The target is a GSKIP domain-containing protein from Nyssorhynchus: MPNNQGRIEKYHSYCDDDIIDWSTEATAIIEDIAQHIKEATLSKILKPTLSESFMNLTTLEDKRMCIKVSAVGLEVVGDEYDQNEKDRLELKRYETPYALLSDLSPSYINAFGNNLENALKQYLETSSNK

The starting binder is a nanobody (VHH): QVQLVESGGGLVQPGGSLRLSCAASGFNFNNYAMNWVRQPPGKGLEWVSDIGQTGSRKTYVDSVEGRFTIIRDNDKKMVYLQMTSLKTEDTAVYYCAKDGDIYSGDAGDHEGQGTQVTVSS

Structure prediction before any mutation:
């Protein structure tokens, strides 16, 4: 499936078809994790570029952050919405949104463990009925 | 099919007020932040406002902050834009869009027809 993002930069802008579609990638991330977070939105202040997009996230603990999404993964670039702090002393980078939530959201970890426990209970109940 | 139906536009004098509505269907509305964008005459799309999935977080482009309020009703699958202190610069076709679709291309890629707001003396 061509991602069309290998086209030359002449097609990339905030409102045009010439952008590498990192906003679509961020949107897919938001869809994947929507049930595990309080809120996530694409940033409208930090505009996407050829190499990145930005999203804002509120965890179940009400912790807010701004995340840069790019070819290197997800980077926490601010402790509030719409902040791209280039001088961060504690750079956090994640390959997946689940790794990010596993590190930064205790409620996600608790919910994940509960879901695994429930799935195992279901499996064991199904197997014992044989 | 994603469907977004905008309404509530009209002709109004400067300083006036309007409330735009957007009825959404065909997708899991509660999982998406929602947006208002606008297209002034002869210009490209301009993002206006967004609202998070729960409605607790709202943001606005600087030119409308303090004058416009975005609201959502997840039970009715509706998004609203309350506009006050309207200026001639606010004249545009207004569209609602789910998050992600605001960067997808031309104004013609939006599911709705938009609603015309004209602010004129």
């Amino acid at each position: 499936m061509p991602n069309n993002q290998g086209r030359i930069e002449k097609y990339h802008s905030y409102c045009d078809d010439d952008i590498i579609d990192w906003s679509t990638e961020a949107t897919a991330i938001i869809e994947d994790i929507a049930q595990h977070i309080k809120e996530a939105t694409l940033s409208k202040i930090l505009k996407p570029t050829l190499s990145e997009s930005f999203m804002n996230l509120t965890t179940l603990e009400d912790k807010r952050m701004c995340i840069k999404v790019s070819a290197v993964g997800l980077e926490v670039v601010g402790d509030e919405y719409d902040q791209n702090e280039k001088d961060r002393l504690e750079l956090k980078r994640y390959e997946t949104p689940y790794a990010l939530l596993s590190d930064l959201s205790p409620s996600y970890i608790n919910a994940f463990g509960n879901n695994l426990e429930n799935a195992l209970k279901q499996y064991l109940e199904t197997s014992s009925n044989k | 099919q994603v469907q977004l139906v905008e309404s509530g536009g009209g002709l109004v004098q400067p300083g006036g007020s309007l409330r735009l509505s957007c009825a959404a269907s065909g997708f899991n509305f509660n999982n998406y932040a929602m947006n208002w964008v606008r297209q002034p005459p002869g210009k490209g799309l301009e993002w206006v406002s967004d609202i998070g999935q729960t409605g607790s977080r709202k943001t606005y482009v600087d030119s409308v902050e303090g004058r416009f309020t975005i609201i959502r009703d997840n039970d009715k699958k509706m998004v609203y834009l309350q506009m006050t202190s309207l200026k001639t610069e606010d004249t545009a076709v207004y569209y609602c869009a789910k998050d992600g679709d605001i960067y997808s291309g031309d104004a013609g890629d939006h599911e709705g027809q938009g609603t015309q707001v004209t602010v004129s003396s």

The site spans the target's strand residues K38 to L42 and R64, helix residues S23, T27 and E31, and loop residues S43 to I45, P48, Y81 and D82. Numbering is sequential along each chain and follows no antibody scheme. All structures and binding effects here are model predictions, so experiments might show something different.

## Variant 1: Q53K

The mutation is Q to K at position 53, where the binder's glutamine hydrogen bonds to the backbone of target A40. The modelled interaction gets weaker. The variant cannot be placed reliably, but lysine plausibly fails to reproduce the amide's bond to the strand.

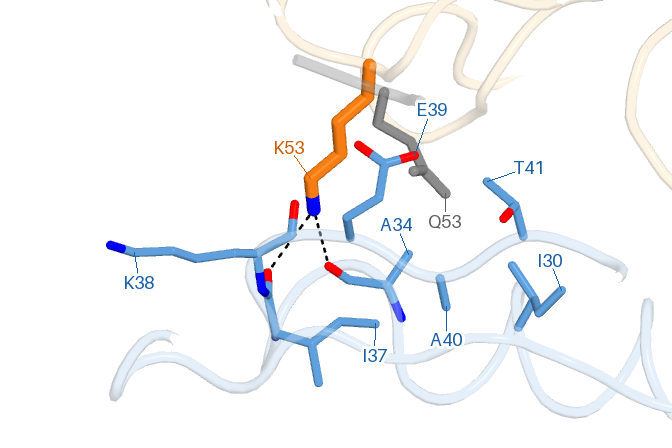
Q to K at position 53 near target E39 and A40, with the old side chain gray, the new one orange and target residues blue. Here and below, any dashes link polar atoms that lie close in one sampled model; the discussion ignores those that don't recur across predictions.

## Variant 2: Y32R

Binder Y32 lies against target E31 and hydrogen bonds to it. Changing Y to R at position 32 is predicted to be deleterious. No trustworthy pose emerges; arginine could in principle pair with the glutamate, but that may not replace the ring's packing.

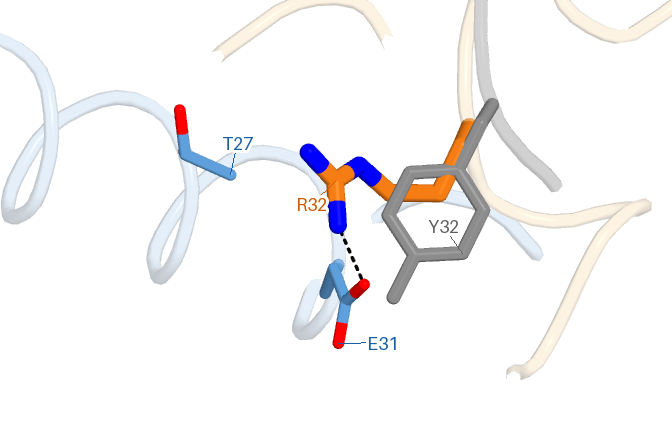
Y to R at position 32, with target T27 and E31.

## Variant 3: A33V

A to V at position 33 enlarges a side chain that rests on target T41. This is expected to reduce affinity. The binding geometry becomes uncertain, perhaps because a branched side chain needs more room than T41 leaves.

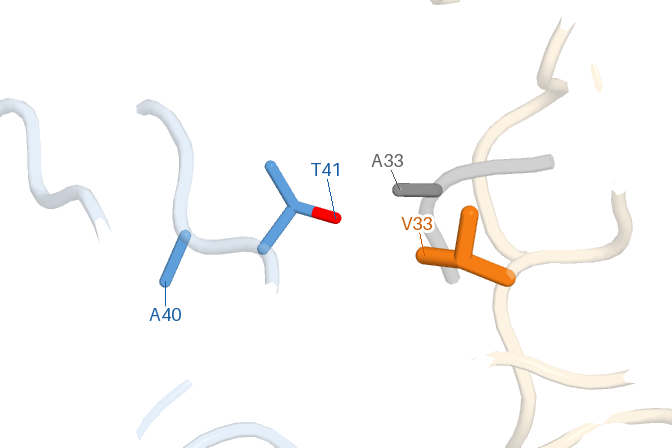
A to V at position 33, beside target A40 and T41.

## Variant 4: T54W

T to W at position 54 replaces a residue that only grazes target K38 and E39. The modelled interaction weakens, and the start remains the best design so far. Without a dependable pose, crowding by the indole is only a guess.

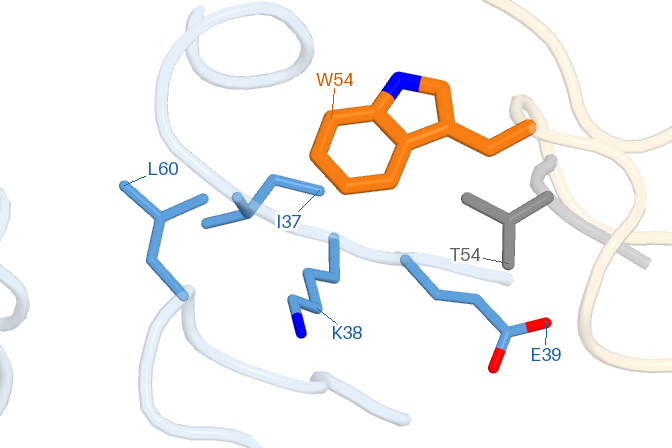
T to W at position 54, with target I37, K38, E39 and L60.

## Variant 5: R57H

Binder R57 contacts target E39 and Y81, with its positive charge near target R64. Changing R to H at position 57 is expected to enhance affinity greatly, making this the best design so far. Histidine keeps the Y81 contact and gives up E39. Being shorter and mostly uncharged, it probably relieves repulsion from R64. H57 is carried forward.

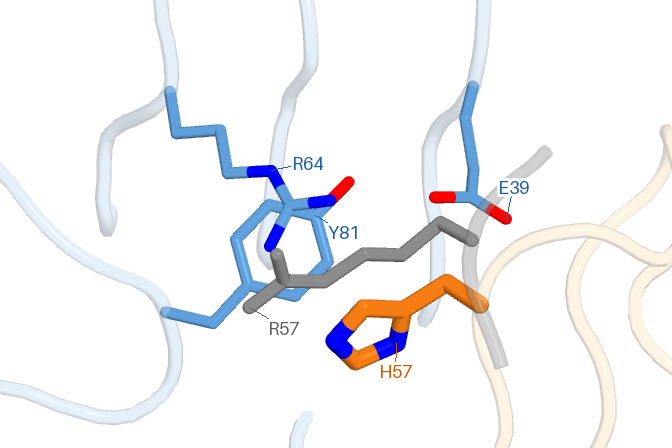
R to H at position 57, among target E39, R64 and Y81.

## Variant 6: H57F

H to F at position 57 swaps the ring lying against target Y81. The modelled interaction gets much weaker, so H57 stays. Phenylalanine touches target R64 and Y81, while binder T54 and S56 gain contacts with target E39. These additions don't explain the loss, though a smaller, polar ring may suit the charged surroundings better.

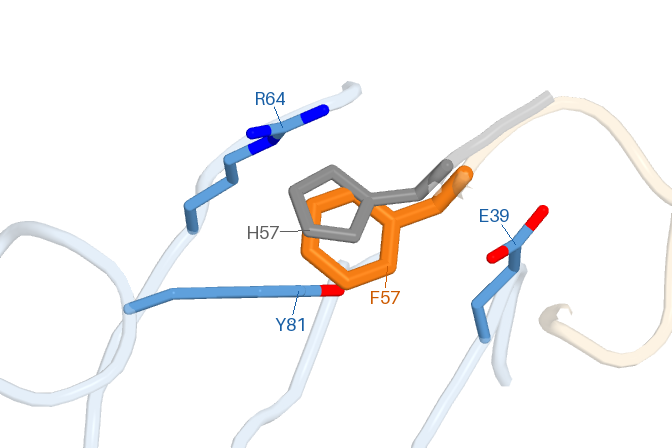
H to F at position 57, among target E39, R64 and Y81.

## Variant 7: Q53R

In the best design so far, binder Q53 leans on target E39 and bonds to the A40 backbone. Q to R at position 53 is predicted to be strongly deleterious. Arginine still contacts E39, but its side chain bonds to the backbone of target A34, I37 and K38 instead. Those bonds apparently cannot substitute for glutamine's fit at A40.

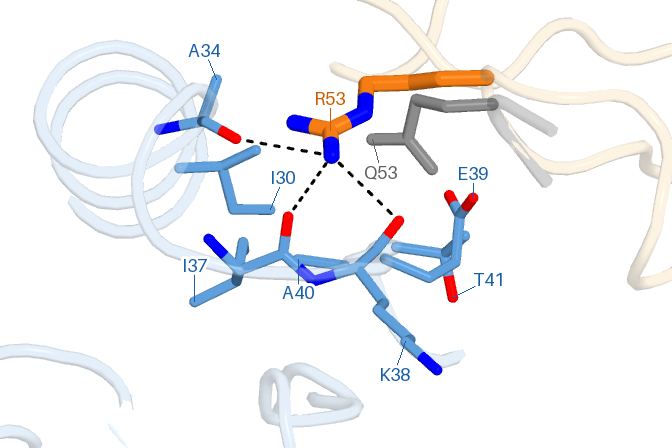
Q to R at position 53, with target A34 and I37 through T41.

## Variant 8: G52M

G to M at position 52 adds a long side chain where glycine hardly reaches target E39 and T41. The mutation is predicted to be neutral and is not kept. Methionine contacts target E39, A40, T41 and Y81, the binder shifts, and its T54 and S56 engage E39. The cost of accommodating methionine may cancel the added packing.

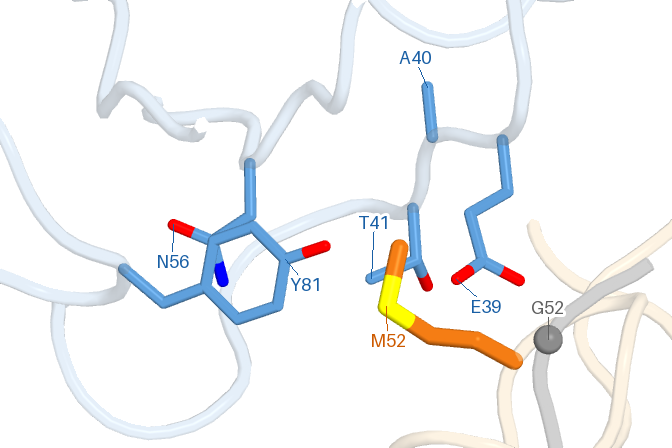
G to M at position 52, with target E39, A40, T41 and Y81.

## Variant 9: D50Y

Binder D50 forms a salt bridge with target K44. D to Y at position 50 is expected to reduce affinity sharply. The variant has no convincing bound arrangement, probably because tyrosine removes a countercharge for K44 and adds bulk beside it.

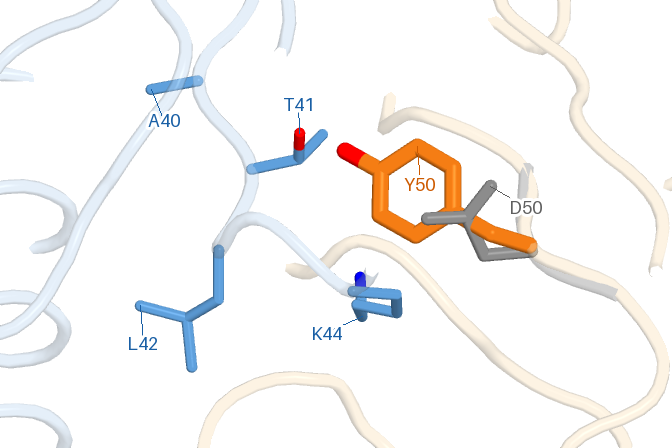
D to Y at position 50, overlaid on the earlier design's pose, near target L42 and K44.

## Variant 10: G100N

G to N at position 100 alters a residue in marginal contact with target T27 and L42. The modelled interaction gets weaker. Asparagine settles against T27 and the binder moves, suggesting that this loop benefits from glycine's small size or backbone freedom.

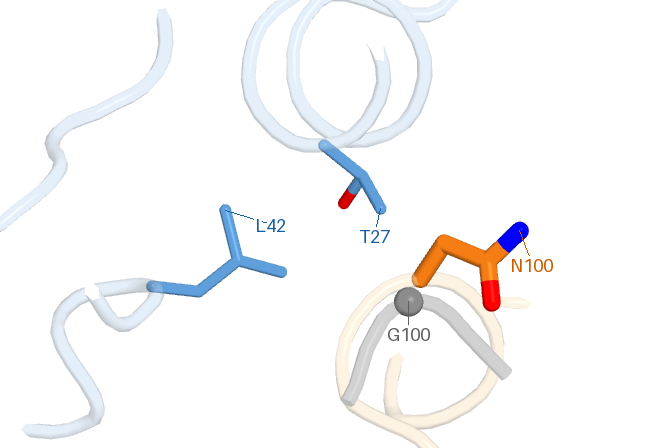
G to N at position 100, with target T27 and L42.

## Variant 11: Y103N

Binder Y103 sits against target S23 and L42. Y to N at position 103 leaves expected affinity about the same, and tyrosine is retained. Asparagine makes no lasting contact with the target, so the ring seems to contribute less than its contacts suggest.

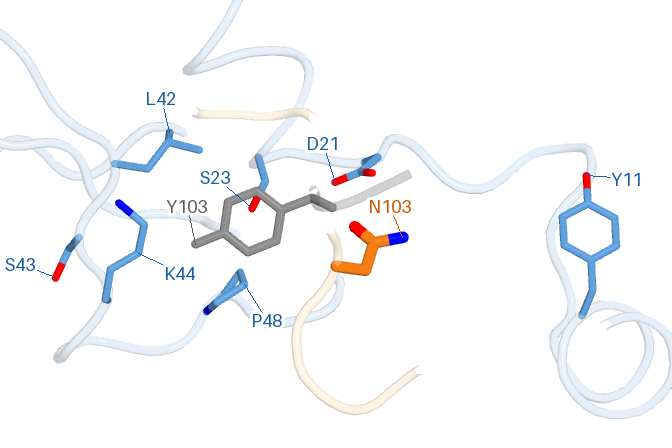
Y to N at position 103, with target S23, L42, S43 and P48.

## Variant 12: G52L

G to L at position 52 replaces the glycine that skims target E39 and T41. The predicted effect is strongly deleterious. Leucine contacts target E39, T41 and Y81, while T41 loses binder A33 and meets binder D99 instead. Leucine's bulky fork may be harder to accommodate than flexible methionine, disturbing the packing around T41.

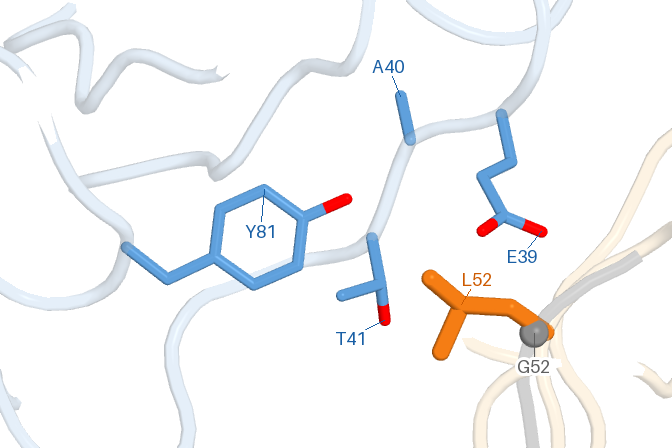
G to L at position 52, with target E39, A40, T41 and Y81.

## Variant 13: G105F

G to F at position 105 changes a residue with no consistent target contact. The modelled interaction gets stronger, and F105 joins H57 in the best design so far. The binder repositions, but phenylalanine makes no stable contact either, so the contacts leave this gain unexplained.

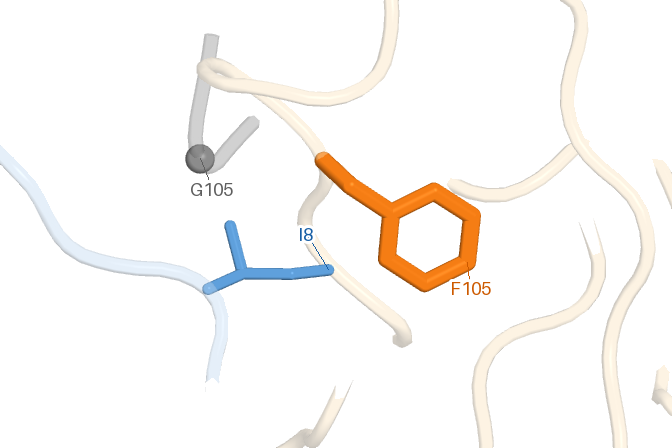
G to F at position 105, with the old binder overlaid on the new pose and target I8 drawn.

## Variant 14: G52T

With H57 and F105 in place, binder G52 still only brushes target E39 and T41. G to T at position 52 is predicted to be beneficial and is carried forward. The pose adjusts, and threonine fits against target E39, T41 and Y81 while hydrogen bonding to E39. Methionine and leucine reach these residues too, so compact size and a hydroxyl likely make the difference, although neither was tried alongside F105.

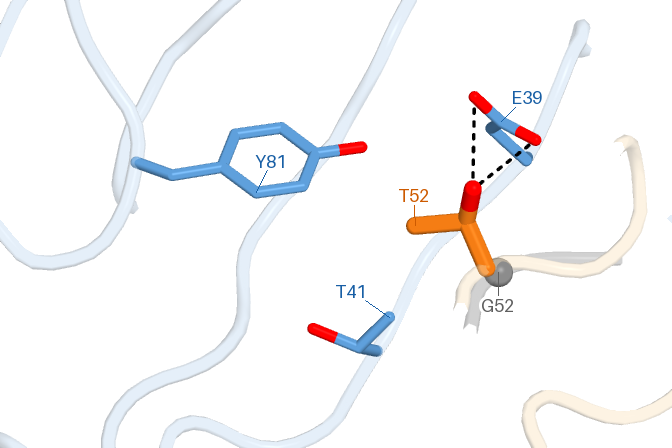
G to T at position 52, with target E39, T41 and Y81.

## Variant 15: Q53Y

Binder Q53 now rests on target E39, bonds to it through its own backbone, and keeps its bond to the target's A40 backbone. Q to Y at position 53 makes the modelled interaction much weaker, so glutamine stays. No reliable pose is found. As with lysine and arginine, the larger replacement probably cannot match the amide's fit along the strand.

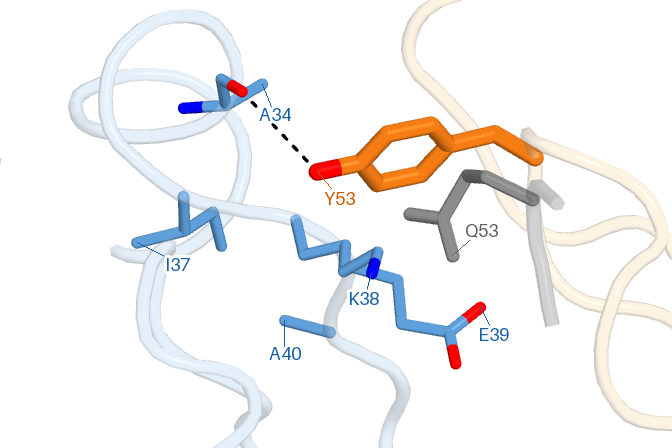
Q to Y at position 53, with target A34 and I37 through A40.

## What the predictions favor

The best design overall carries T52, H57 and F105, and is predicted to bind far more strongly than the start: QVQLVESGGGLVQPGGSLRLSCAASGFNFNNYAMNWVRQPPGKGLEWVSDITQTGSHKTYVDSVEGRFTIIRDNDKKMVYLQMTSLKTEDTAVYYCAKDGDIYSFDAGDHEGQGTQVTVSS

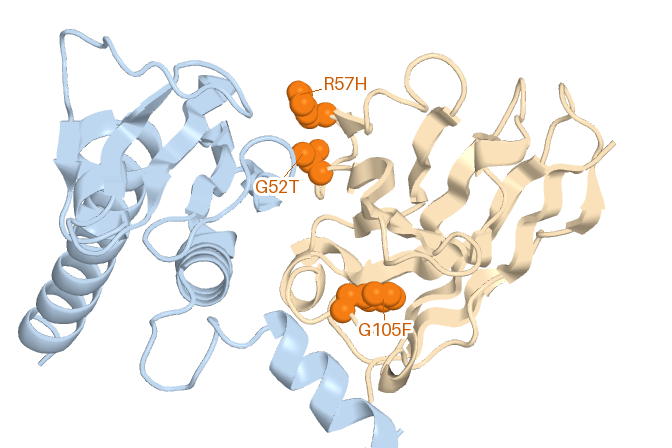
The final complex, with the target pale blue, the binder pale orange and side chains that differ from the start as orange spheres.

The final interface is confidently modelled and has two main centers. Target K44 is held by salt bridges from binder D50 and D99, a hydrogen bond from N35, and packing from W47 and I102. Of these, only D50 is varied, and the predictions favor keeping the acid. Along the target strand, E39 takes hydrogen bonds from binder T52, Q53, T54 and S56, while binder Q53 and D99 bond to the backbone of target A40 and L42, respectively.

Around that strand, the predictions favor modestly sized, polar binder residues: threonine at 52 and 54, glutamine at 53, and histidine at 57 against target Y81 and R64. They also favor keeping binder Y32 against target E31, and small residues at binder positions 33 and 100. Position 103 tolerates asparagine, and phenylalanine at 105 helps for no evident reason. They disfavor arginine or phenylalanine at 57, leucine at 52, tryptophan at 54, and long basic or aromatic replacements at 53. Extra contacts alone are a poor guide to predicted affinity at this site.